Side-chain changes in a nanobody against a bacterial DUF3781 protein

The target was a bacterial protein containing a DUF3781 domain, possibly represented here by just one domain. Its site was a helical face of mixed hydrophobic and charged residues, bordered by loops.

Target sequence: MNKQIDIEHIKANLLKNICYTELVYGRINKKLGLQLSNKVIEKMLYTVIDKTSIEHFVKRGKNIYIHNEEDNIRITINIYTLRVITVDVLSKSKPIY

Starting nanobody: QVQLVETGGGLVQAGGSLRLSCAASGSISSLYTMGWFRQAPGKEREFVATIWLSDGTTYYADSVKGRFTISRDNGKNMVYLQMHSLKPEDTAIYYCAAKRGVLLRKAGDADYWGQGTQVTVSS

Co-folded model of the target and the binder:
Amino acid sequence: MNKQIDIEHIKANLLKNICYTELVYGRINKKLGLQLSNKVIEKMLYTVIDKTSIEHFVKRGKNIYIHNEEDNIRITINIYTLRVITVDVLSKSKPIY
Amino acid sequence: QVQLVETGGGLVQAGGSLRLSCAASGSISSLYTMGWFRQAPGKEREFVATIWLSDGTTYYADSVKGRFTISRDNGKNMVYLQMHSLKPEDTAIYYCAAKRGVLLRKAGDADYWGQGTQVTVSS
């Protein structure tokens, strides 16, 4: 319960205050194989974070990892600076029967 | 649970125009993204255009930029592909695709597909 409330506060803070360095936009495009503008990238990541349930947020050290199954990506953000560090494509998994 | 039905395909002369429509039905409130893919004979299904249903943000394959326009209606259950300056290389089966997530750039990204509609561009 307290851990869940902490993650709820982190998510709310991210949606309000997430920030980007100029370098990270190129990294995101490269990692995802895209050529999106900076504003589209920001809108994309905002939407993914907003739609991802807190059960899929993993706080580890100074980072929060947001695992979105719908888009098969992980967003890594520093919880103190609220800067996006990277985005990674998750490995495809076979369905569990 | 989501059905997609494409219409508007046909035969057109090079340099001509054509408009494709995709009607979504069923559990459509879960959809975030719709788009168009195409598949020419002997080739893999390739990305054409994507639109986010919430705000109309679009992005296109380089091969169709400036010639094709994806759009949506206010009800978010209809998506269109307006094609101008058509070339014989645009000949393909065009598929409507839909997804609950935001990324729709590869065939593997799609959650739902339509049956496809044939576009043939004669020289």

Numbering runs sequentially along each chain, without an antibody scheme. All structures and outcomes below were predicted by computer, and none was checked at the bench.

At the start, the binder's CDR3 loop laid Val102 and Leu103 against target Met44, and both hydrogen-bonded through their backbones to target Asp71. Binder Lys99 and Arg100 formed salt bridges with target Asp71 and Glu70, while CDR1 and CDR2 leaned on the helix. Each step was compared with the parent sequence, meaning the best design up to then. Every change was in the binder.

With arginine in place of Gly101, predicted binding deteriorated sharply. The glycine had only grazed target Glu70 and Asp71, and the variant could not be placed reliably. Despite the complementary charge, arginine may have been too bulky here, or the loop may have needed glycine's flexibility.

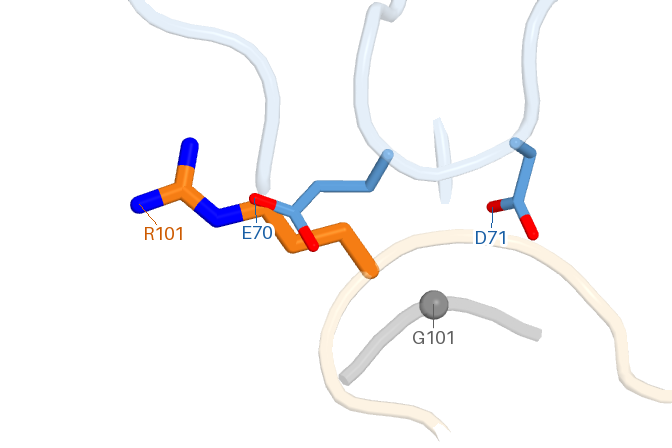
Arginine in place of Gly101, overlaid on the parent pose near Glu70 and Asp71, with the old side chain gray, the new one orange and target residues blue. These views use one predicted model apiece and draw its polar contacts as dashes; the discussion ignores those that don't recur across predictions.

Modelled binding after putting leucine in place of Trp52, lysine in place of Arg100 and isoleucine in place of Leu103 was stronger. Ile103 kept the packing on target Met44 and Asp71 and the backbone hydrogen bond. Leu52 only brushed target Thr47, whereas tryptophan had covered Lys43 and Met44. Lys100 rested on target Glu70 without the salt bridge, and binder Thr57 and Tyr59 lost their respective holds on Lys43 and Leu36. These contacts did not explain the gain. All three changes entered the parent sequence.

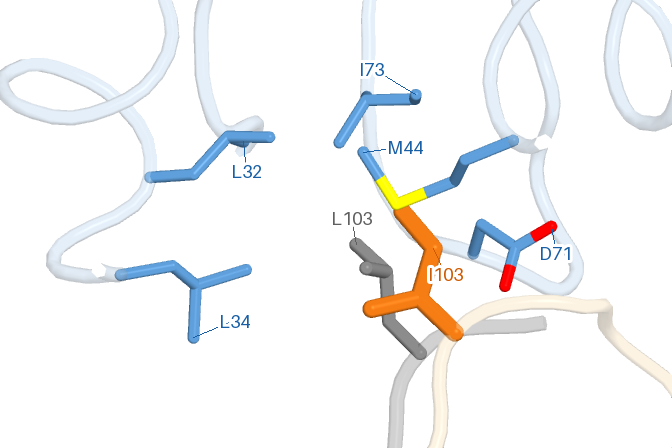
Isoleucine in place of Leu103, with target Leu34, Met44, Asp71 and Ile73.

After isoleucine went in place of Tyr32, valine in place of Thr57 and alanine in place of Lys99, the binder was predicted to hold on far more loosely. No dependable pose emerged. Tyr32 had lain against target Thr47 and Lys51, Thr57 had skimmed Lys43, and Lys99 had paired with Asp71. Removing that salt bridge was a plausible cost, though it was not isolated.

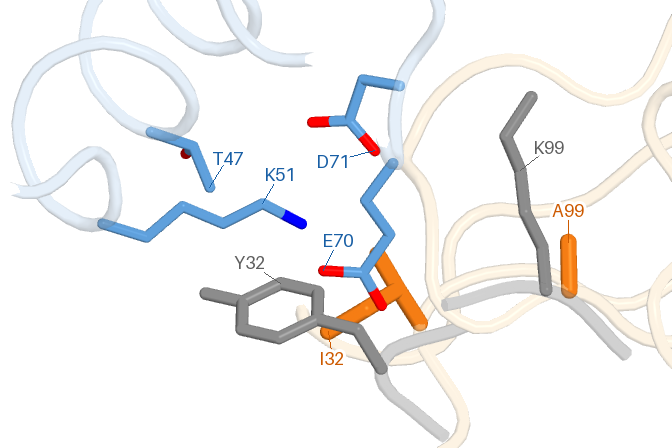
Isoleucine in place of Tyr32 and alanine in place of Lys99, with target Thr47, Lys51, Glu70 and Asp71.

When we introduced glutamate in place of Tyr32, valine in place of Leu52 and alanine in place of Gly108, we saw much looser computed binding. Glutamate might have paired with target Lys51, but it removed the ring lying on that residue and Thr47. Leu52 had made little contact and Gly108 none that lasted. With the pose unresolved, the cause stayed open.

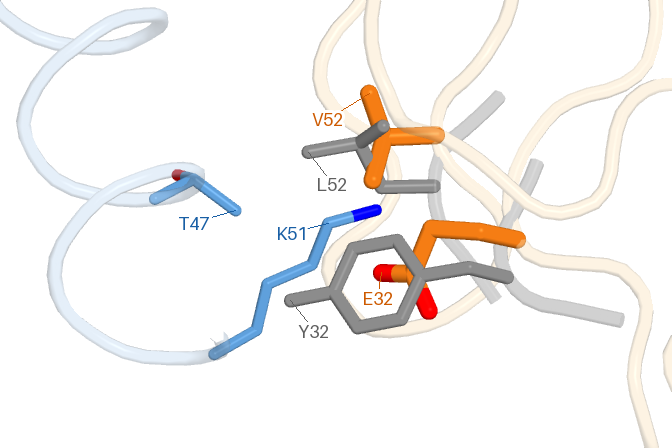
Glutamate in place of Tyr32 and valine in place of Leu52, near target Thr47 and Lys51.

For asparagine in place of Leu52, predicted binding fell below the parent's. The light touch on target Thr47 disappeared. Leucine may have helped through its hydrophobic surface or by supporting neighboring loops, which a polar amide would do less well.

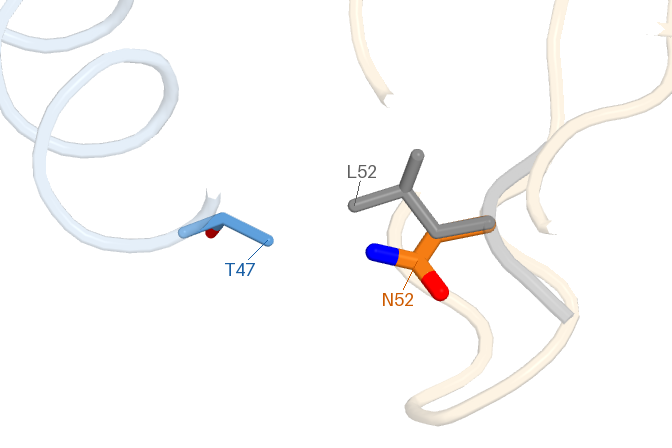
Asparagine in place of Leu52, near target Thr47.

Binding with phenylalanine in place of Leu52, phenylalanine in place of Tyr59 and threonine in place of Ile103 was computed to be much weaker, with no trustworthy pose. In the parent, Leu52 had grazed target Thr47, Tyr59 had rested on Val40, and Ile103 on Met44 and Asp71. Threonine kept isoleucine's branching but was smaller and polar, probably a poor match for methionine, though the other changes may have contributed.

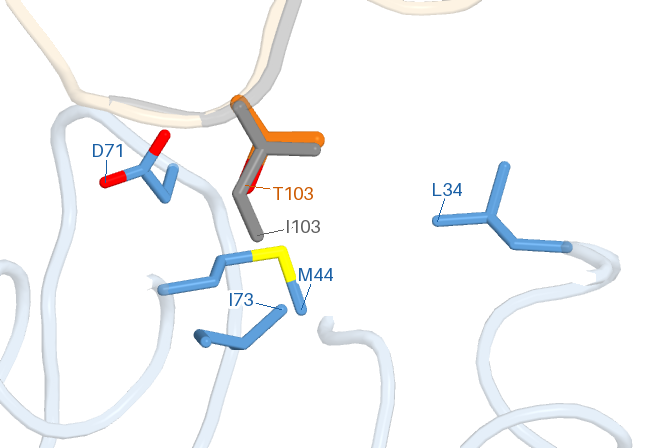
Threonine in place of Ile103, overlaid on the parent pose near target Leu34, Met44, Asp71 and Ile73.

Given glutamine in place of Lys99, lysine in place of Val102 and leucine in place of Arg105, the binder gripped far more loosely in the model. It found no settled position. The changes removed the charge facing target Asp71, put a charge where valine had fitted against Thr47 and Val48, and shortened the side chain on Leu34. Either of the first two could have been costly.

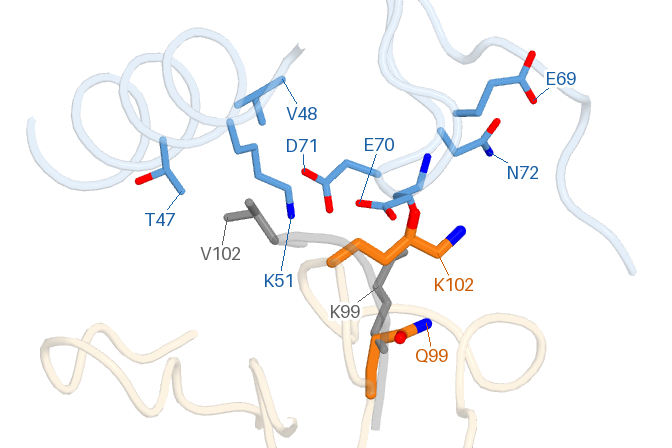
Lysine in place of Val102 and glutamine in place of Lys99, with target Thr47, Val48, Lys51, Glu70 and Asp71.

Introducing serine in place of Thr57, leucine in place of Ile103 and histidine in place of Arg105 gave looser predicted binding. Ser57 still skimmed target Lys43, Leu103 added Ile73, and His105 reached Leu36 as well as Leu34. Binder Val102 also gained target Met44, and Lys99 bonded to the backbone of Glu70. The broader contact did not account for the decline.

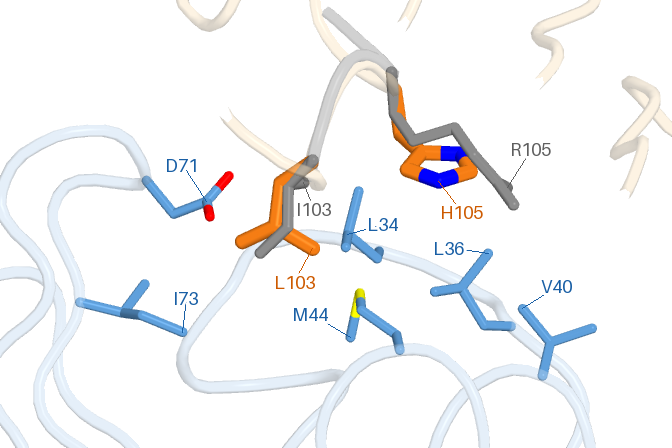
Leucine in place of Ile103 and histidine in place of Arg105, with target Leu34, Leu36, Met44, Asp71 and Ile73.

In the step with arginine in place of Lys100, leucine in place of Val102 and lysine in place of Ile103, modelled binding deteriorated greatly. The pose was uncertain. Arginine had already been accommodated beside target Glu70 at the start, so the likelier problems were a larger residue against Thr47 and Val48 or a charge against Met44.

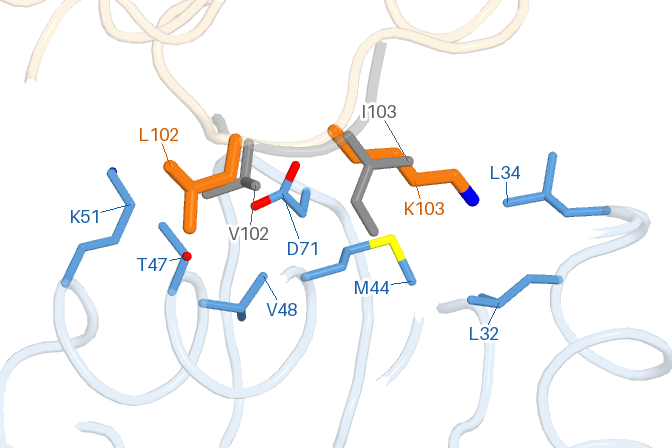
Leucine in place of Val102 and lysine in place of Ile103, overlaid on the parent pose near target Met44, Thr47, Val48 and Asp71.

Predicted binding after leucine alone went in place of Ile103 was far weaker. Leucine kept target Met44 and the backbone bond to Asp71, but traded packing on Asp71 for Leu34. Because the two side chains are isomers, shape probably mattered: isoleucine's branch near the backbone may have steadied the loop. Leucine had cost less alongside Ser57 and His105, so its penalty seemed to depend on context.

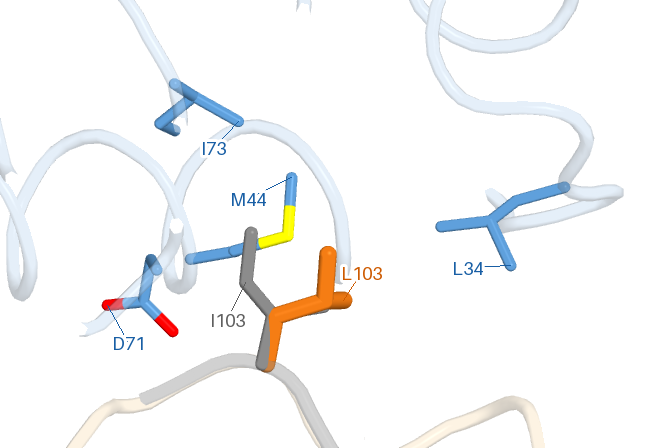
Leucine in place of Ile103, with target Leu34, Met44, Asp71 and Ile73.

With phenylalanine in place of Tyr59, the binder was expected to hold the target more tightly than the parent did. Both rings packed on target Val40. Only the hydroxyl differed, suggesting that a wholly nonpolar ring suited this hydrophobic spot. Phe59 was carried forward.

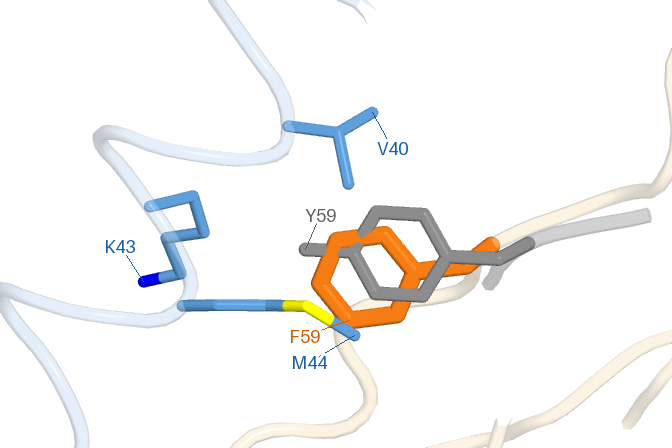
Phenylalanine in place of Tyr59, with target Val40, Lys43 and Met44.

When we introduced isoleucine in place of Thr57, phenylalanine in place of Arg105 and serine in place of Asp109, computed binding loosened. In the updated parent, Thr57 packed on target Lys43, and isoleucine did likewise. Phe105 kept arginine's contacts with target Leu34 and Leu36 but lost Met44. Ser109 met target Tyr97, as did binder Ile103 and Lys106, yet the combination still fell short.

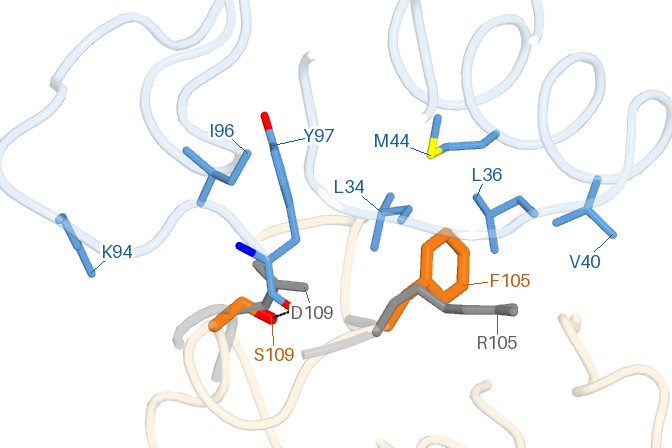
Phenylalanine in place of Arg105 and serine in place of Asp109, with target Leu34, Leu36, Met44 and Tyr97.

For aspartate in place of Tyr32, phenylalanine in place of Leu52 and serine in place of Phe59, predicted binding dropped steeply. Asp32 formed a salt bridge with target Lys51, and Phe52 covered Lys43 and Met44. However, Ser59 left Val40 and only brushed Leu36, while binder Lys99, Val102 and Lys106 lost packing on target Asp71, Val48 and Leu34, respectively. The new contacts apparently could not offset the missing rings and looser CDR3.

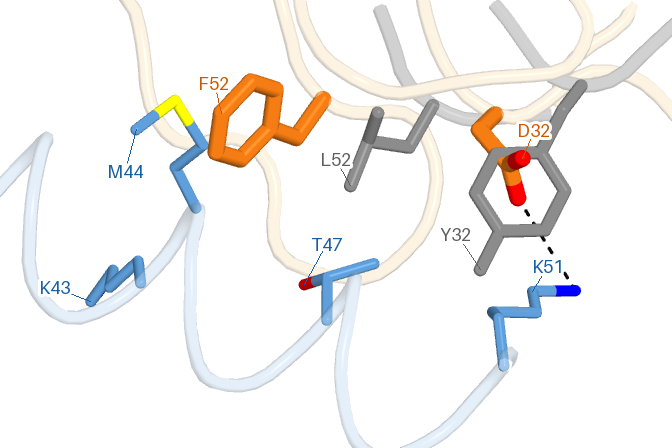
Aspartate in place of Tyr32 and phenylalanine in place of Leu52, with target Lys43, Met44, Thr47 and Lys51.

Binding with only isoleucine in place of Thr57 was weaker in the model. Both residues packed on target Lys43, so the contacts offered no clear reason. The result suggested that Ile57 had also burdened the earlier combination with Phe105 and Ser109.

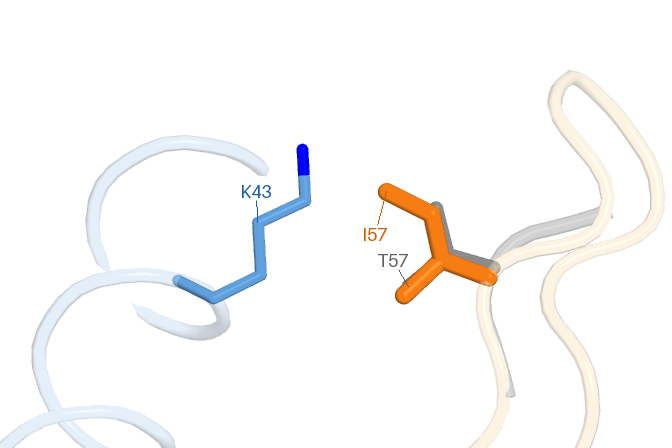
Isoleucine in place of Thr57, beside target Lys43.

After serine went in place of Leu31, phenylalanine in place of Arg105 and serine in place of Asp109, the predicted hold was tighter than the parent's. Phe105 covered target Leu34, Leu36 and Met44, a hydrophobic patch suited to an aromatic ring. Ser109 touched target Tyr97, where aspartate had made no lasting contact, and residue 31 had no steady partner before or after. The pose shifted: binder Tyr32 left target Thr47 and Lys51, and Ser54 hydrogen-bonded to Lys51. Binder Asp55 switched its salt bridge from Lys43 to Lys51, coming near the like-charged Asp50. No single change could be credited, and all three were kept.

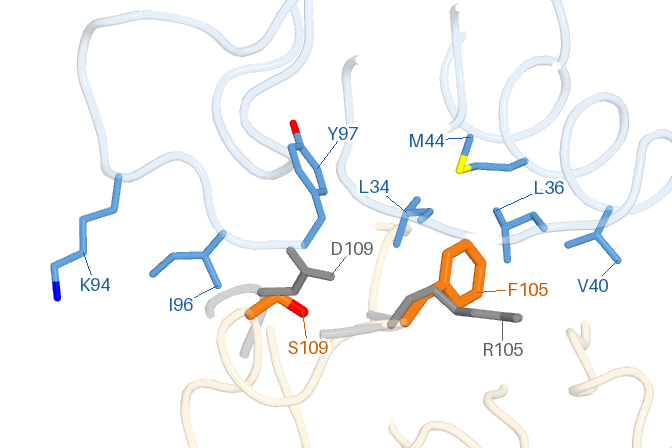
Phenylalanine in place of Arg105 and serine in place of Asp109, near target Leu34, Leu36, Met44 and Tyr97.

Introducing leucine in place of Phe59, asparagine in place of Ile103 and isoleucine in place of Phe105 gave far looser modelled binding and no reliable pose. All three parent residues had packed on target Met44, with Phe59 also on Lys43, Ile103 also on Val48, Asp71 and Tyr97, and Phe105 on the leucines. Smaller or polar replacements probably weakened this shared hydrophobic cluster.

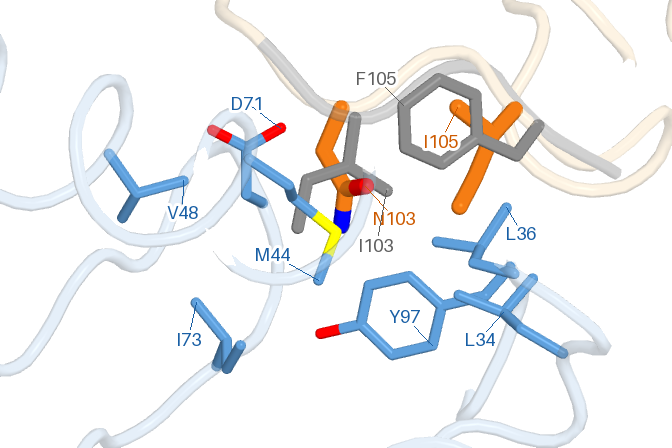
Asparagine in place of Ile103 and isoleucine in place of Phe105, overlaid on the parent pose near target Leu34, Leu36, Met44, Val48 and Tyr97.

The best design carried Ser31, Leu52, Phe59, Lys100, Ile103, Phe105 and Ser109. It was predicted to bind far better than the start, with a confidently modelled interface.

Final nanobody: QVQLVETGGGLVQAGGSLRLSCAASGSISSSYTMGWFRQAPGKEREFVATILLSDGTTFYADSVKGRFTISRDNGKNMVYLQMHSLKPEDTAIYYCAAKKGVILFKAGSADYWGQGTQVTVSS

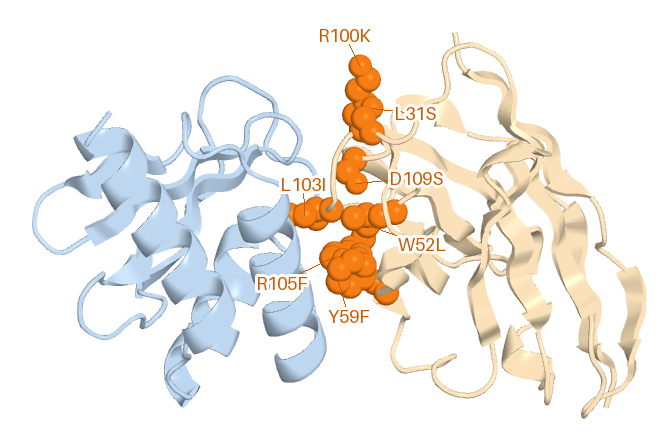
The final complex, with the target pale blue, the binder pale orange and side chains differing from the start as orange spheres.

The predictions favored hydrophobic cover around target Met44, supplied by binder Phe59, Ile103 and Phe105, with the last also lying on Leu34 and Leu36. Binder Val102 fitted against target Thr47 and Val48, and target Asp71 accepted backbone hydrogen bonds from residues 102 and 103 and a salt bridge from Lys99. At the rim, binder Ser54 and Asp55 met target Lys51, Thr58 bonded to Lys43 through its backbone, and Lys106 and Ser109 rested on Tyr97.

Single changes gave the firmest guidance: the predictions preferred glycine to arginine at binder position 101, isoleucine to leucine at 103, phenylalanine to tyrosine at 59, leucine to asparagine at 52 and threonine to isoleucine at 57. Combined changes argued more tentatively against polar or charged residues at 103, larger ones at 102, loss of the ring at 59 and loss of the positive charge at 99.